Mutating a minibinder against a universal stress protein

The target was a universal stress protein from Gammaproteobacteria.

Target sequence: MYQHILVAVDLSEDSEILVKKAATIAKLHNAKLSIIHVDVNFSDLYTGLIDVNMTSMQERVNDESHQALIQLAQSIDYPVTEELSGNGDLVQALEDAVEKYQIDLLVTGHHQDFWSKLMSSTRQVMNNVKVDMLVVPLDD

Starting binder: GKREILAAFRALPRGRRGQFPIDFVRSYRVRFAAIRERGAREGLPEAEVLREILAALAELEDIYFALRRLQ

A model of the two together, with the target as the first chain:
Amino acid sequence: MYQHILVAVDLSEDSEILVKKAATIAKLHNAKLSIIHVDVNFSDLYTGLIDVNMTSMQERVNDESHQALIQLAQSIDYPVTEELSGNGDLVQALEDAVEKYQIDLLVTGHHQDFWSKLMSSTRQVMNNVKVDMLVVPLDD
Amino acid sequence: GKREILAAFRALPRGRRGQFPIDFVRSYRVRFAAIRERGAREGLPEAEVLREILAALAELEDIYFALRRLQ
């Protein structure tokens, strides 16, 4: 049924749990498994005085995140096809990845409380990205 | 300082920890502005203002990476 599963991770302590669940599903479907992380973009801090320094910091953050993503992929007992990195807009990055890699299942985590559930990026993804979704509740 | 910020982070419920580093980074917009405003008010050399901002940026980076490791 599924052929390529994508997992959106924040590289927190919960990321391994999320990817392991997705890997179990991928194994059952003989599907590809890929992971994606999107960093905060520091553009709001650019003042014109230190833009080069801010760009350099952004690059170091993105590089560390990408290395952490690779290490997470290596810790999973199932092949990870793509380790995707982005920064800024999570929804746009997910839309682009779904289209480019022909993703047919998106796996995301969600912290449970009323306000987080109402205002979460998961809800924005559901409204804008046309793909089956598995939302895994995470402890608060 | 760094120790106090890491302690505040550790005290947060897990559902709140994702936003804290973002808010921390964004708070430096106000700090950079304050450094520039003080420099203008006191007539500080431009090089001194830049040095203070770069020191604040180095502090930001150090703490931000520490927060990421605790997530």

Nothing here was measured in an experiment: the structures and the effects on binding are all computed predictions.

The first round made the mutation R29F in the binder's second helix, and the result was superior by the score. The arginine had lain against the target's D44, forming a salt bridge and a hydrogen bond to its backbone. The phenylalanine settled instead against the target's L45, Y46 and M54. Covering those hydrophobic side chains was probably worth more than the charge pair, although other contacts changed too. Binder R26 lost its own bridge to D44, for example, while binder R14, G15 and R16 reached the target's H111, D140 and D113, respectively. This design became the current lead.

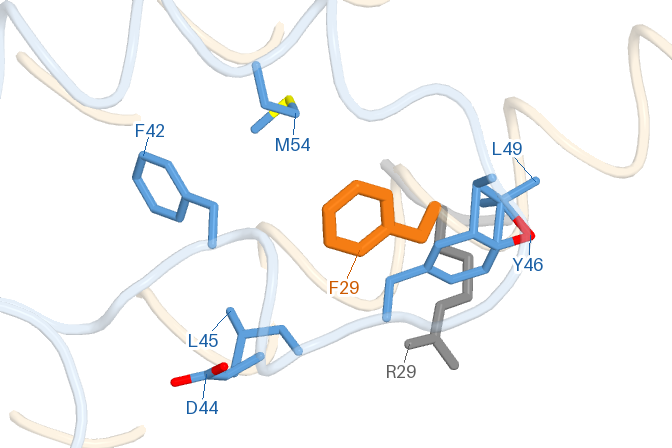
R29F beside target D44, L45, Y46 and M54, with the old side chain in gray, the new one in orange and target residues in blue. Dashes in these pictures mark polar contacts in a single prediction; the description keeps to bonds found in a majority of the models.

Round two tried R14F, also in the second helix, which was predicted to diminish binding. R14 had formed salt bridges with the target's E13 and D14 and rested against E13, H111 and D140. The ring kept only the contact with D140. This patch of the target is acidic, so the likely cost was the missing positive charge. The lead kept its arginine.

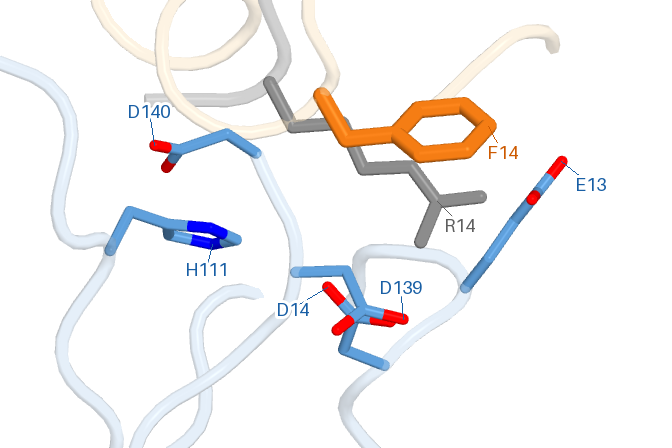
R14F with target E13, D14, H111 and D140.

In round three, E61Y+R69Y changed the third helix, and the variant was far inferior by the score. Binder E61 had touched the target's M57 and paired with its R60. Binder R69 had paired with the target's E64, though it also sat near the like charge of R60. With the tyrosines, the binder could not be placed reliably. Losing both salt bridges may explain that, but neither mutation was tested alone, and both were dropped.

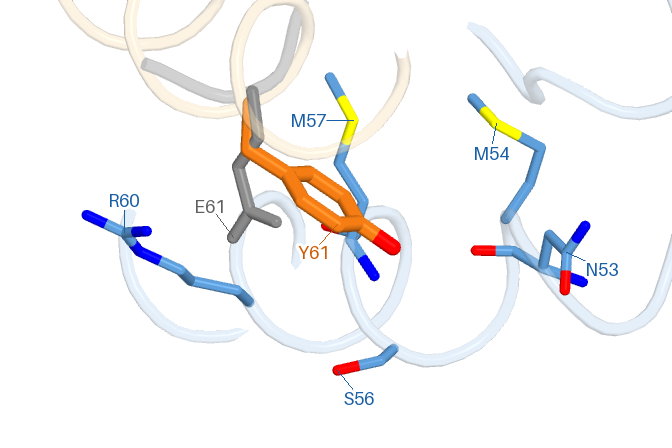
E61Y, laid onto the earlier design's pose, near target M57 and R60.

Round four, R68Q in the third helix, was predicted to diminish binding sharply. The arginine had made a salt bridge to the target's D39 and a hydrogen bond to its S65. Glutamine, shorter and neutral, only grazed the target's V61 and S65, which suggested that the site needed arginine's reach, its charge or both.

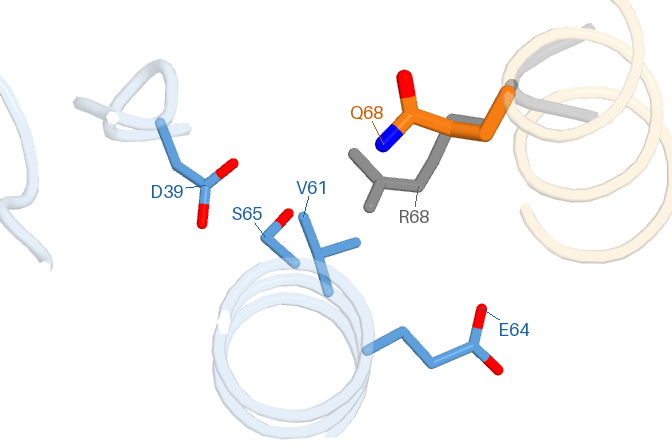
R68Q with target D39, V61, E64 and S65.

Next came G15M+F65M, in the second and third helices, and it proved far inferior to the current lead by the score. The backbone of binder G15 had hydrogen-bonded to the target's D140, while binder F65 had lain across the target's R60, V61 and E64. The variant gave no trustworthy arrangement to inspect. A side chain at 15 might crowd a close backbone approach, and a flexible methionine might replace a flat ring poorly, but the two effects could not be separated.

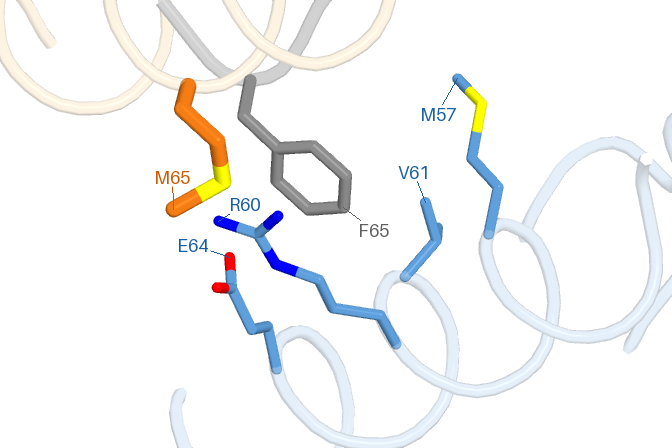
F65M, superimposed on the earlier pose, with target R60, V61 and E64.

Round six tested Y64I in the third helix, and predicted binding was greatly diminished. The tyrosine had nestled among the target's F42, M57 and V61. With isoleucine, the binder's position became uncertain. Hydrophobic character alone was apparently insufficient, perhaps because a short, branched side chain cannot span those residues as an aromatic ring can.

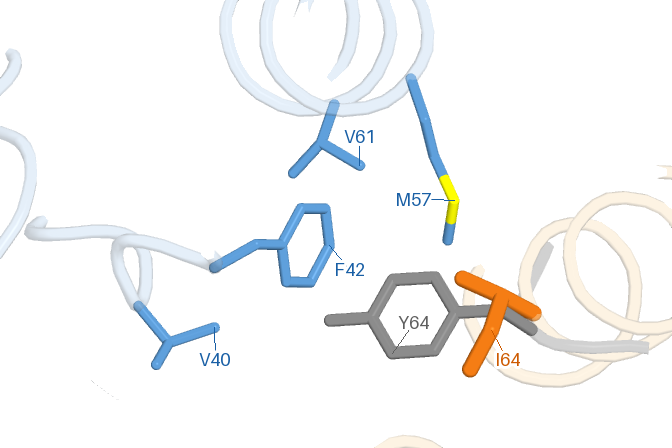
Y64I, laid onto the earlier pose, with target F42, M57 and V61.

Round seven combined F65A+R68K on the same helix. By the score, this was far inferior. Alanine removed the ring that had covered the target's R60, V61 and E64. Lysine kept a positive charge but lacked the forked head with which arginine had engaged the target's D39 and S65. Either loss could have mattered, and no dependable model of the complex emerged.

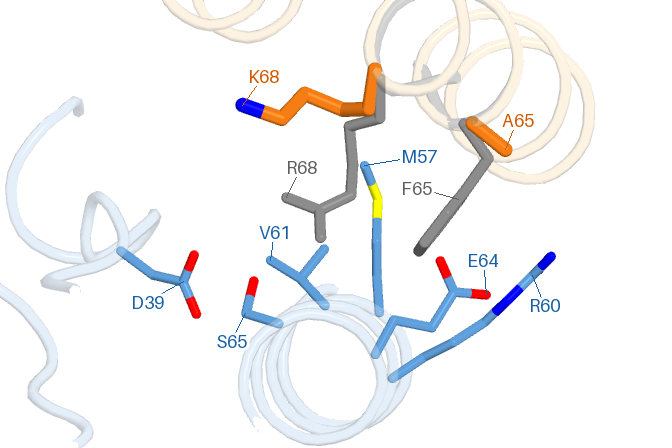
F65A+R68K, overlaid on the earlier pose, with target D39, R60, V61, E64 and S65.

L60M, the third-helix mutation of round eight, was predicted to diminish binding. Leucine had rested on the target's M57. Methionine kept that contact and also reached the target's M54, while binder R14 lost touch with the target's H111. The local contacts did not explain the decline, though a more flexible side chain may cost more to hold in place. Leucine stayed.

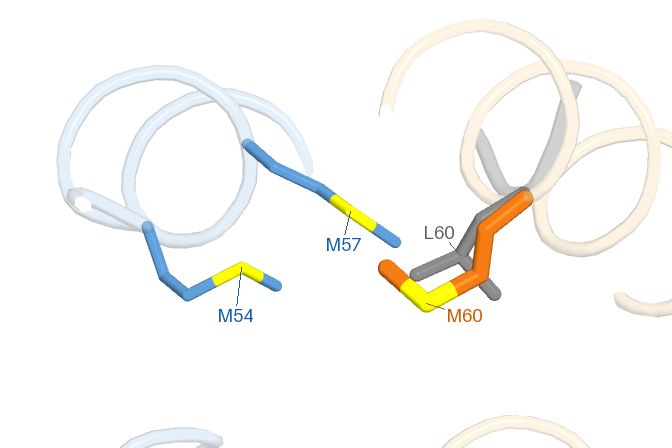
L60M beside target M54 and M57.

Round nine returned to binder position 68 with R68A, which came out far inferior by the score. A methyl group can supply neither the salt bridge to the target's D39 nor the hydrogen bond to its S65, and the binder no longer had a well-defined placement. As a lone mutation, it strengthened the inference that R68 served as an anchor.

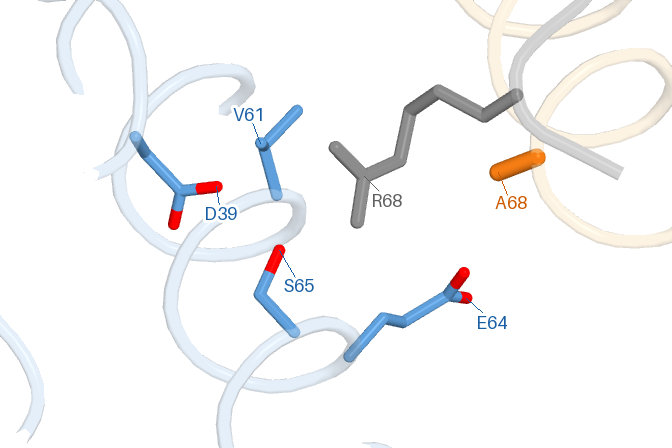
R68A with target D39 and S65 nearby.

In round ten, Q71N shortened the binder's last residue and left predicted binding about unchanged. Both versions made a backbone-to-backbone hydrogen bond with the target's E13, an interaction that presumably cared little about side-chain length. The asparagine also touched the target's S12, and binder R16 traded its bridge to the target's D113 for a hydrogen bond to Q112. The mutation was not kept.

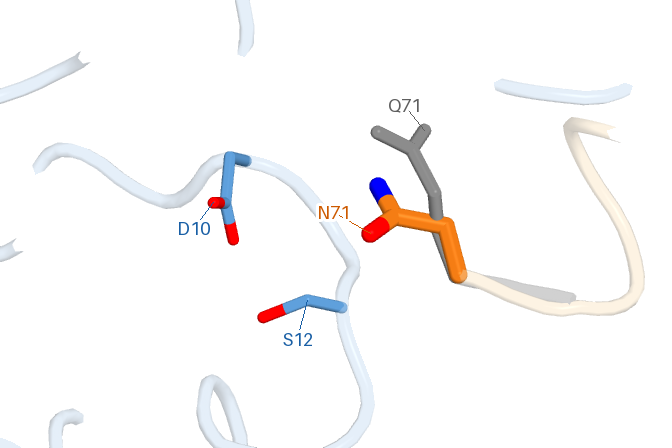
Q71N near target D10 and S12.

Round eleven paired R14K+P45S, and the score was about level with that of the current lead. Lysine preserved the salt bridges to the target's E13 and D14 and the contact with D140, though it missed H111. Binder position 45, in a loop, had no lasting contact with the target either way. Set beside R14F, this suggested that position 14 needed a positive charge more than arginine itself. Neither mutation was adopted in this round.

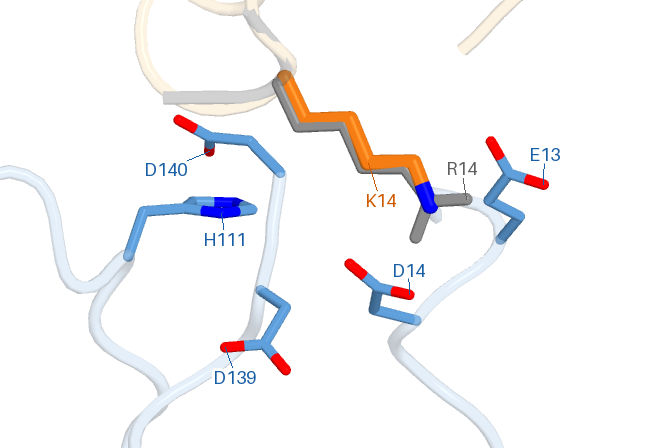
R14K among target E13, D14, H111 and D140.

With R68N, in round twelve, binding was predicted to diminish severely. Asparagine can form hydrogen bonds, but it is uncharged and probably too short to replace arginine at the target's D39 and S65. The complex could not be modelled with confidence. Glutamine, alanine and asparagine had now each brought a large loss at this position.

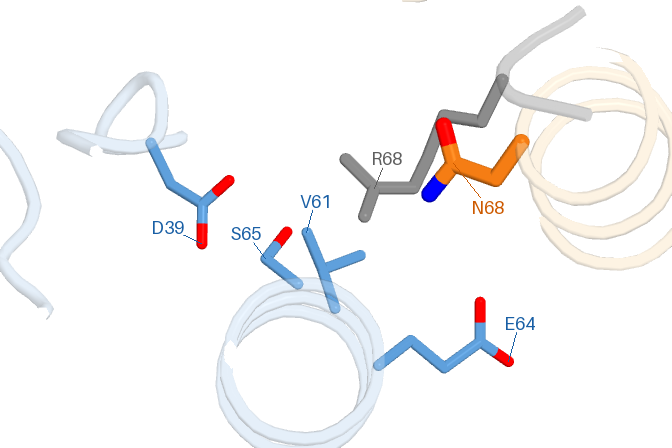
R68N with target D39, V61, E64 and S65.

Round thirteen brought R14K+L57I, and the pair was predicted to boost binding. K14 bridged to the target's E13 and D14 and this time touched both H111 and D140. In the third helix, L57 had contacted the target's M54, and isoleucine added V52, a hydrophobic neighbor suited to its branched shape. Binder F32 also gained the target's M54, and binder R69 moved clear of the target's R60, while binder R16 and F29 lost D113 and L45, respectively. The level result with R14K+P45S hinted at a role for L57I, but no variant isolated it. Both mutations entered the current lead.

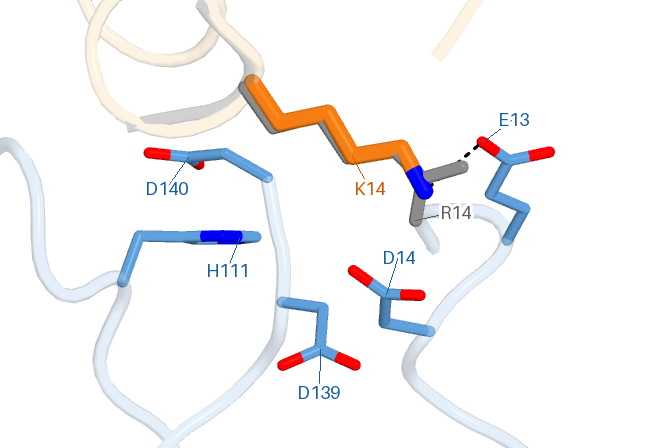
R14K facing target E13, D14, H111 and D140.

Round fourteen introduced A11S+D23E, in the first and second helices, and was neither superior nor inferior by the score. Neither position engaged the target consistently, before or after. Modest changes away from the interface seemed to matter little, and the lead went on without them.

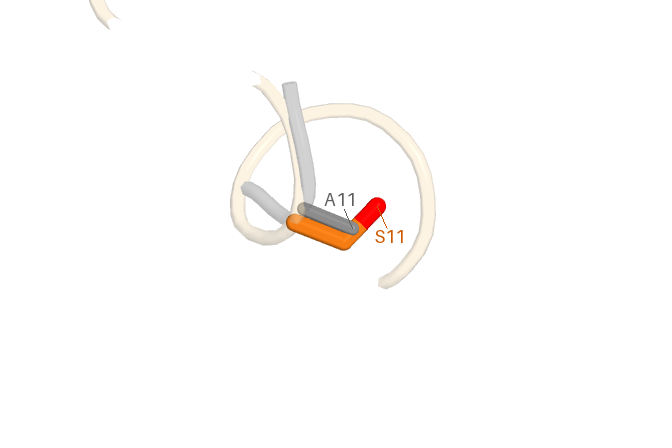
A11S, with no target residue close enough to be drawn.

In round fifteen, P21I+R36A altered the second helix and gave a design superior by the score. Binder position 21 made no stable target contact as either residue, and position 36 touched the target's I50 as both. Elsewhere, binder P13 and the backbone of K14 gained contacts with the target's D140, and binder I22 reached V40. Binder V25 and R26 let go of the target's L45, and F32 of M54. These exchanges offered no clear explanation. Removing a proline may have steadied the helix, or alanine may have suited the nonpolar I50 better than a charged residue did. The two were carried forward together.

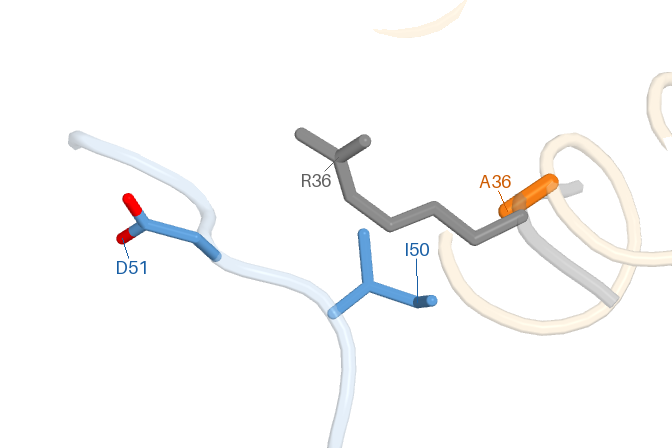
R36A beside target I50 and D51.

Round sixteen made I57M+F65R in the third helix, and was predicted to diminish binding greatly. In the current lead, I57 only brushed the target's V52, N53 and M57, whereas F65 still covered its R60, V61 and E64. The variant's placement was too uncertain to interpret. Arginine at 65 would replace a ring with a positive charge near the target's R60, a plausible penalty, but I57M could have contributed as well.

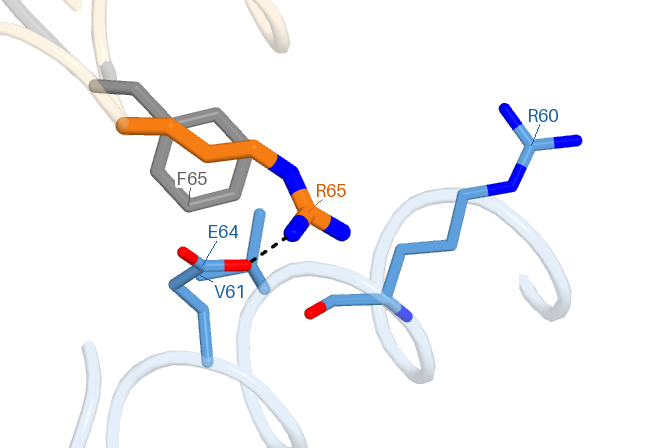
F65R, laid onto the earlier pose, with target R60, V61 and E64.

Round seventeen put I22A+A36E into the second helix, with a result far inferior by the score. Binder I22 had sat against the target's V40 and L45, but alanine merely skimmed T47. Binder position 36 left the target's I50 and, as glutamate, formed a salt bridge with its R60. The whole binder shifted, and K14 and G15 lost their backbone hydrogen bonds to the target's D140. Weaker hydrophobic packing, the pull of the new charge or both may have caused the move.

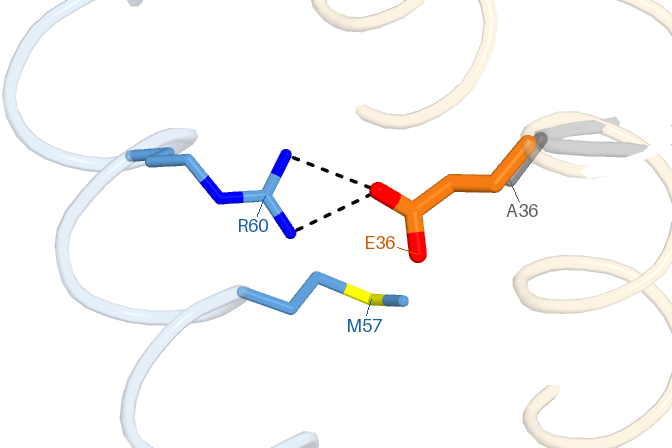
A36E near target M57 and R60, with the old binder laid onto the new pose.

Round eighteen tried L60V in the third helix, and predicted binding diminished steeply. Valine still touched the target's M57. Binder I22 lost the target's V40, while binder R16 regained D113, and V25 and R26 regained L45. The contacts did not account for so large a drop. Since the longer methionine had also lost ground, position 60 appeared to depend on leucine's particular size and shape.

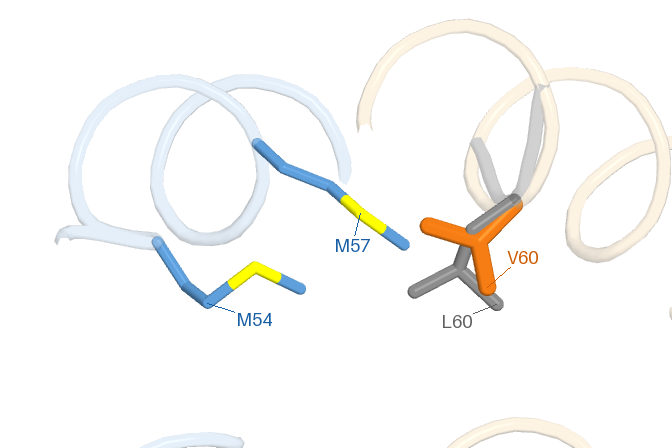
L60V beside target M54 and M57.

The best design overall was therefore the lead from round fifteen, carrying R14K+P21I+R29F+R36A+L57I. It was far superior to the starting binder by the score, and its interface was predicted with confidence.

Final binder: GKREILAAFRALPKGRRGQFIIDFVRSYFVRFAAIAERGAREGLPEAEVLREILAAIAELEDIYFALRRLQ

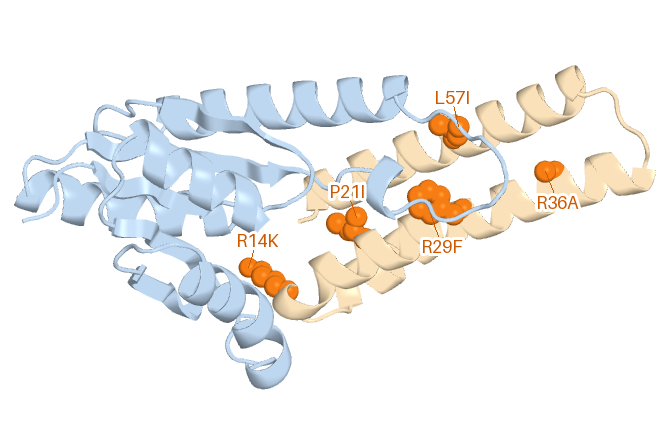
The whole final complex, with the target in pale blue, the binder in pale orange and side chains that differ from the start as orange spheres.

So what did this target want from a binder? The predictions favored a hydrophobic center built on aromatic rings: phenylalanine at binder position 29 against the target's L45, Y46 and M54, and tyrosine at 64 against its F42, M57 and V61, with leucine at 60 also meeting M57. Binder F65 and I22 extended that surface, although they were only ever changed alongside other residues. Isoleucines at 21 and 57 and alanine at 36 were likewise favored only as members of pairs.

Around that center, the predictions favored matched charges: arginine at binder position 68 for the target's D39 and S65, lysine or arginine at 14 for its E13 and D14, and, less certainly, glutamate at 61 for its R60. Backbone hydrogen bonds from binder positions 14 and 15 to the target's D140, and from 71 to its E13, completed the modelled interface. The changes to avoid, by these predictions, were replacing R68, removing the charge at 14, giving up the interface rings and resizing L60, where even a conservative swap was costly.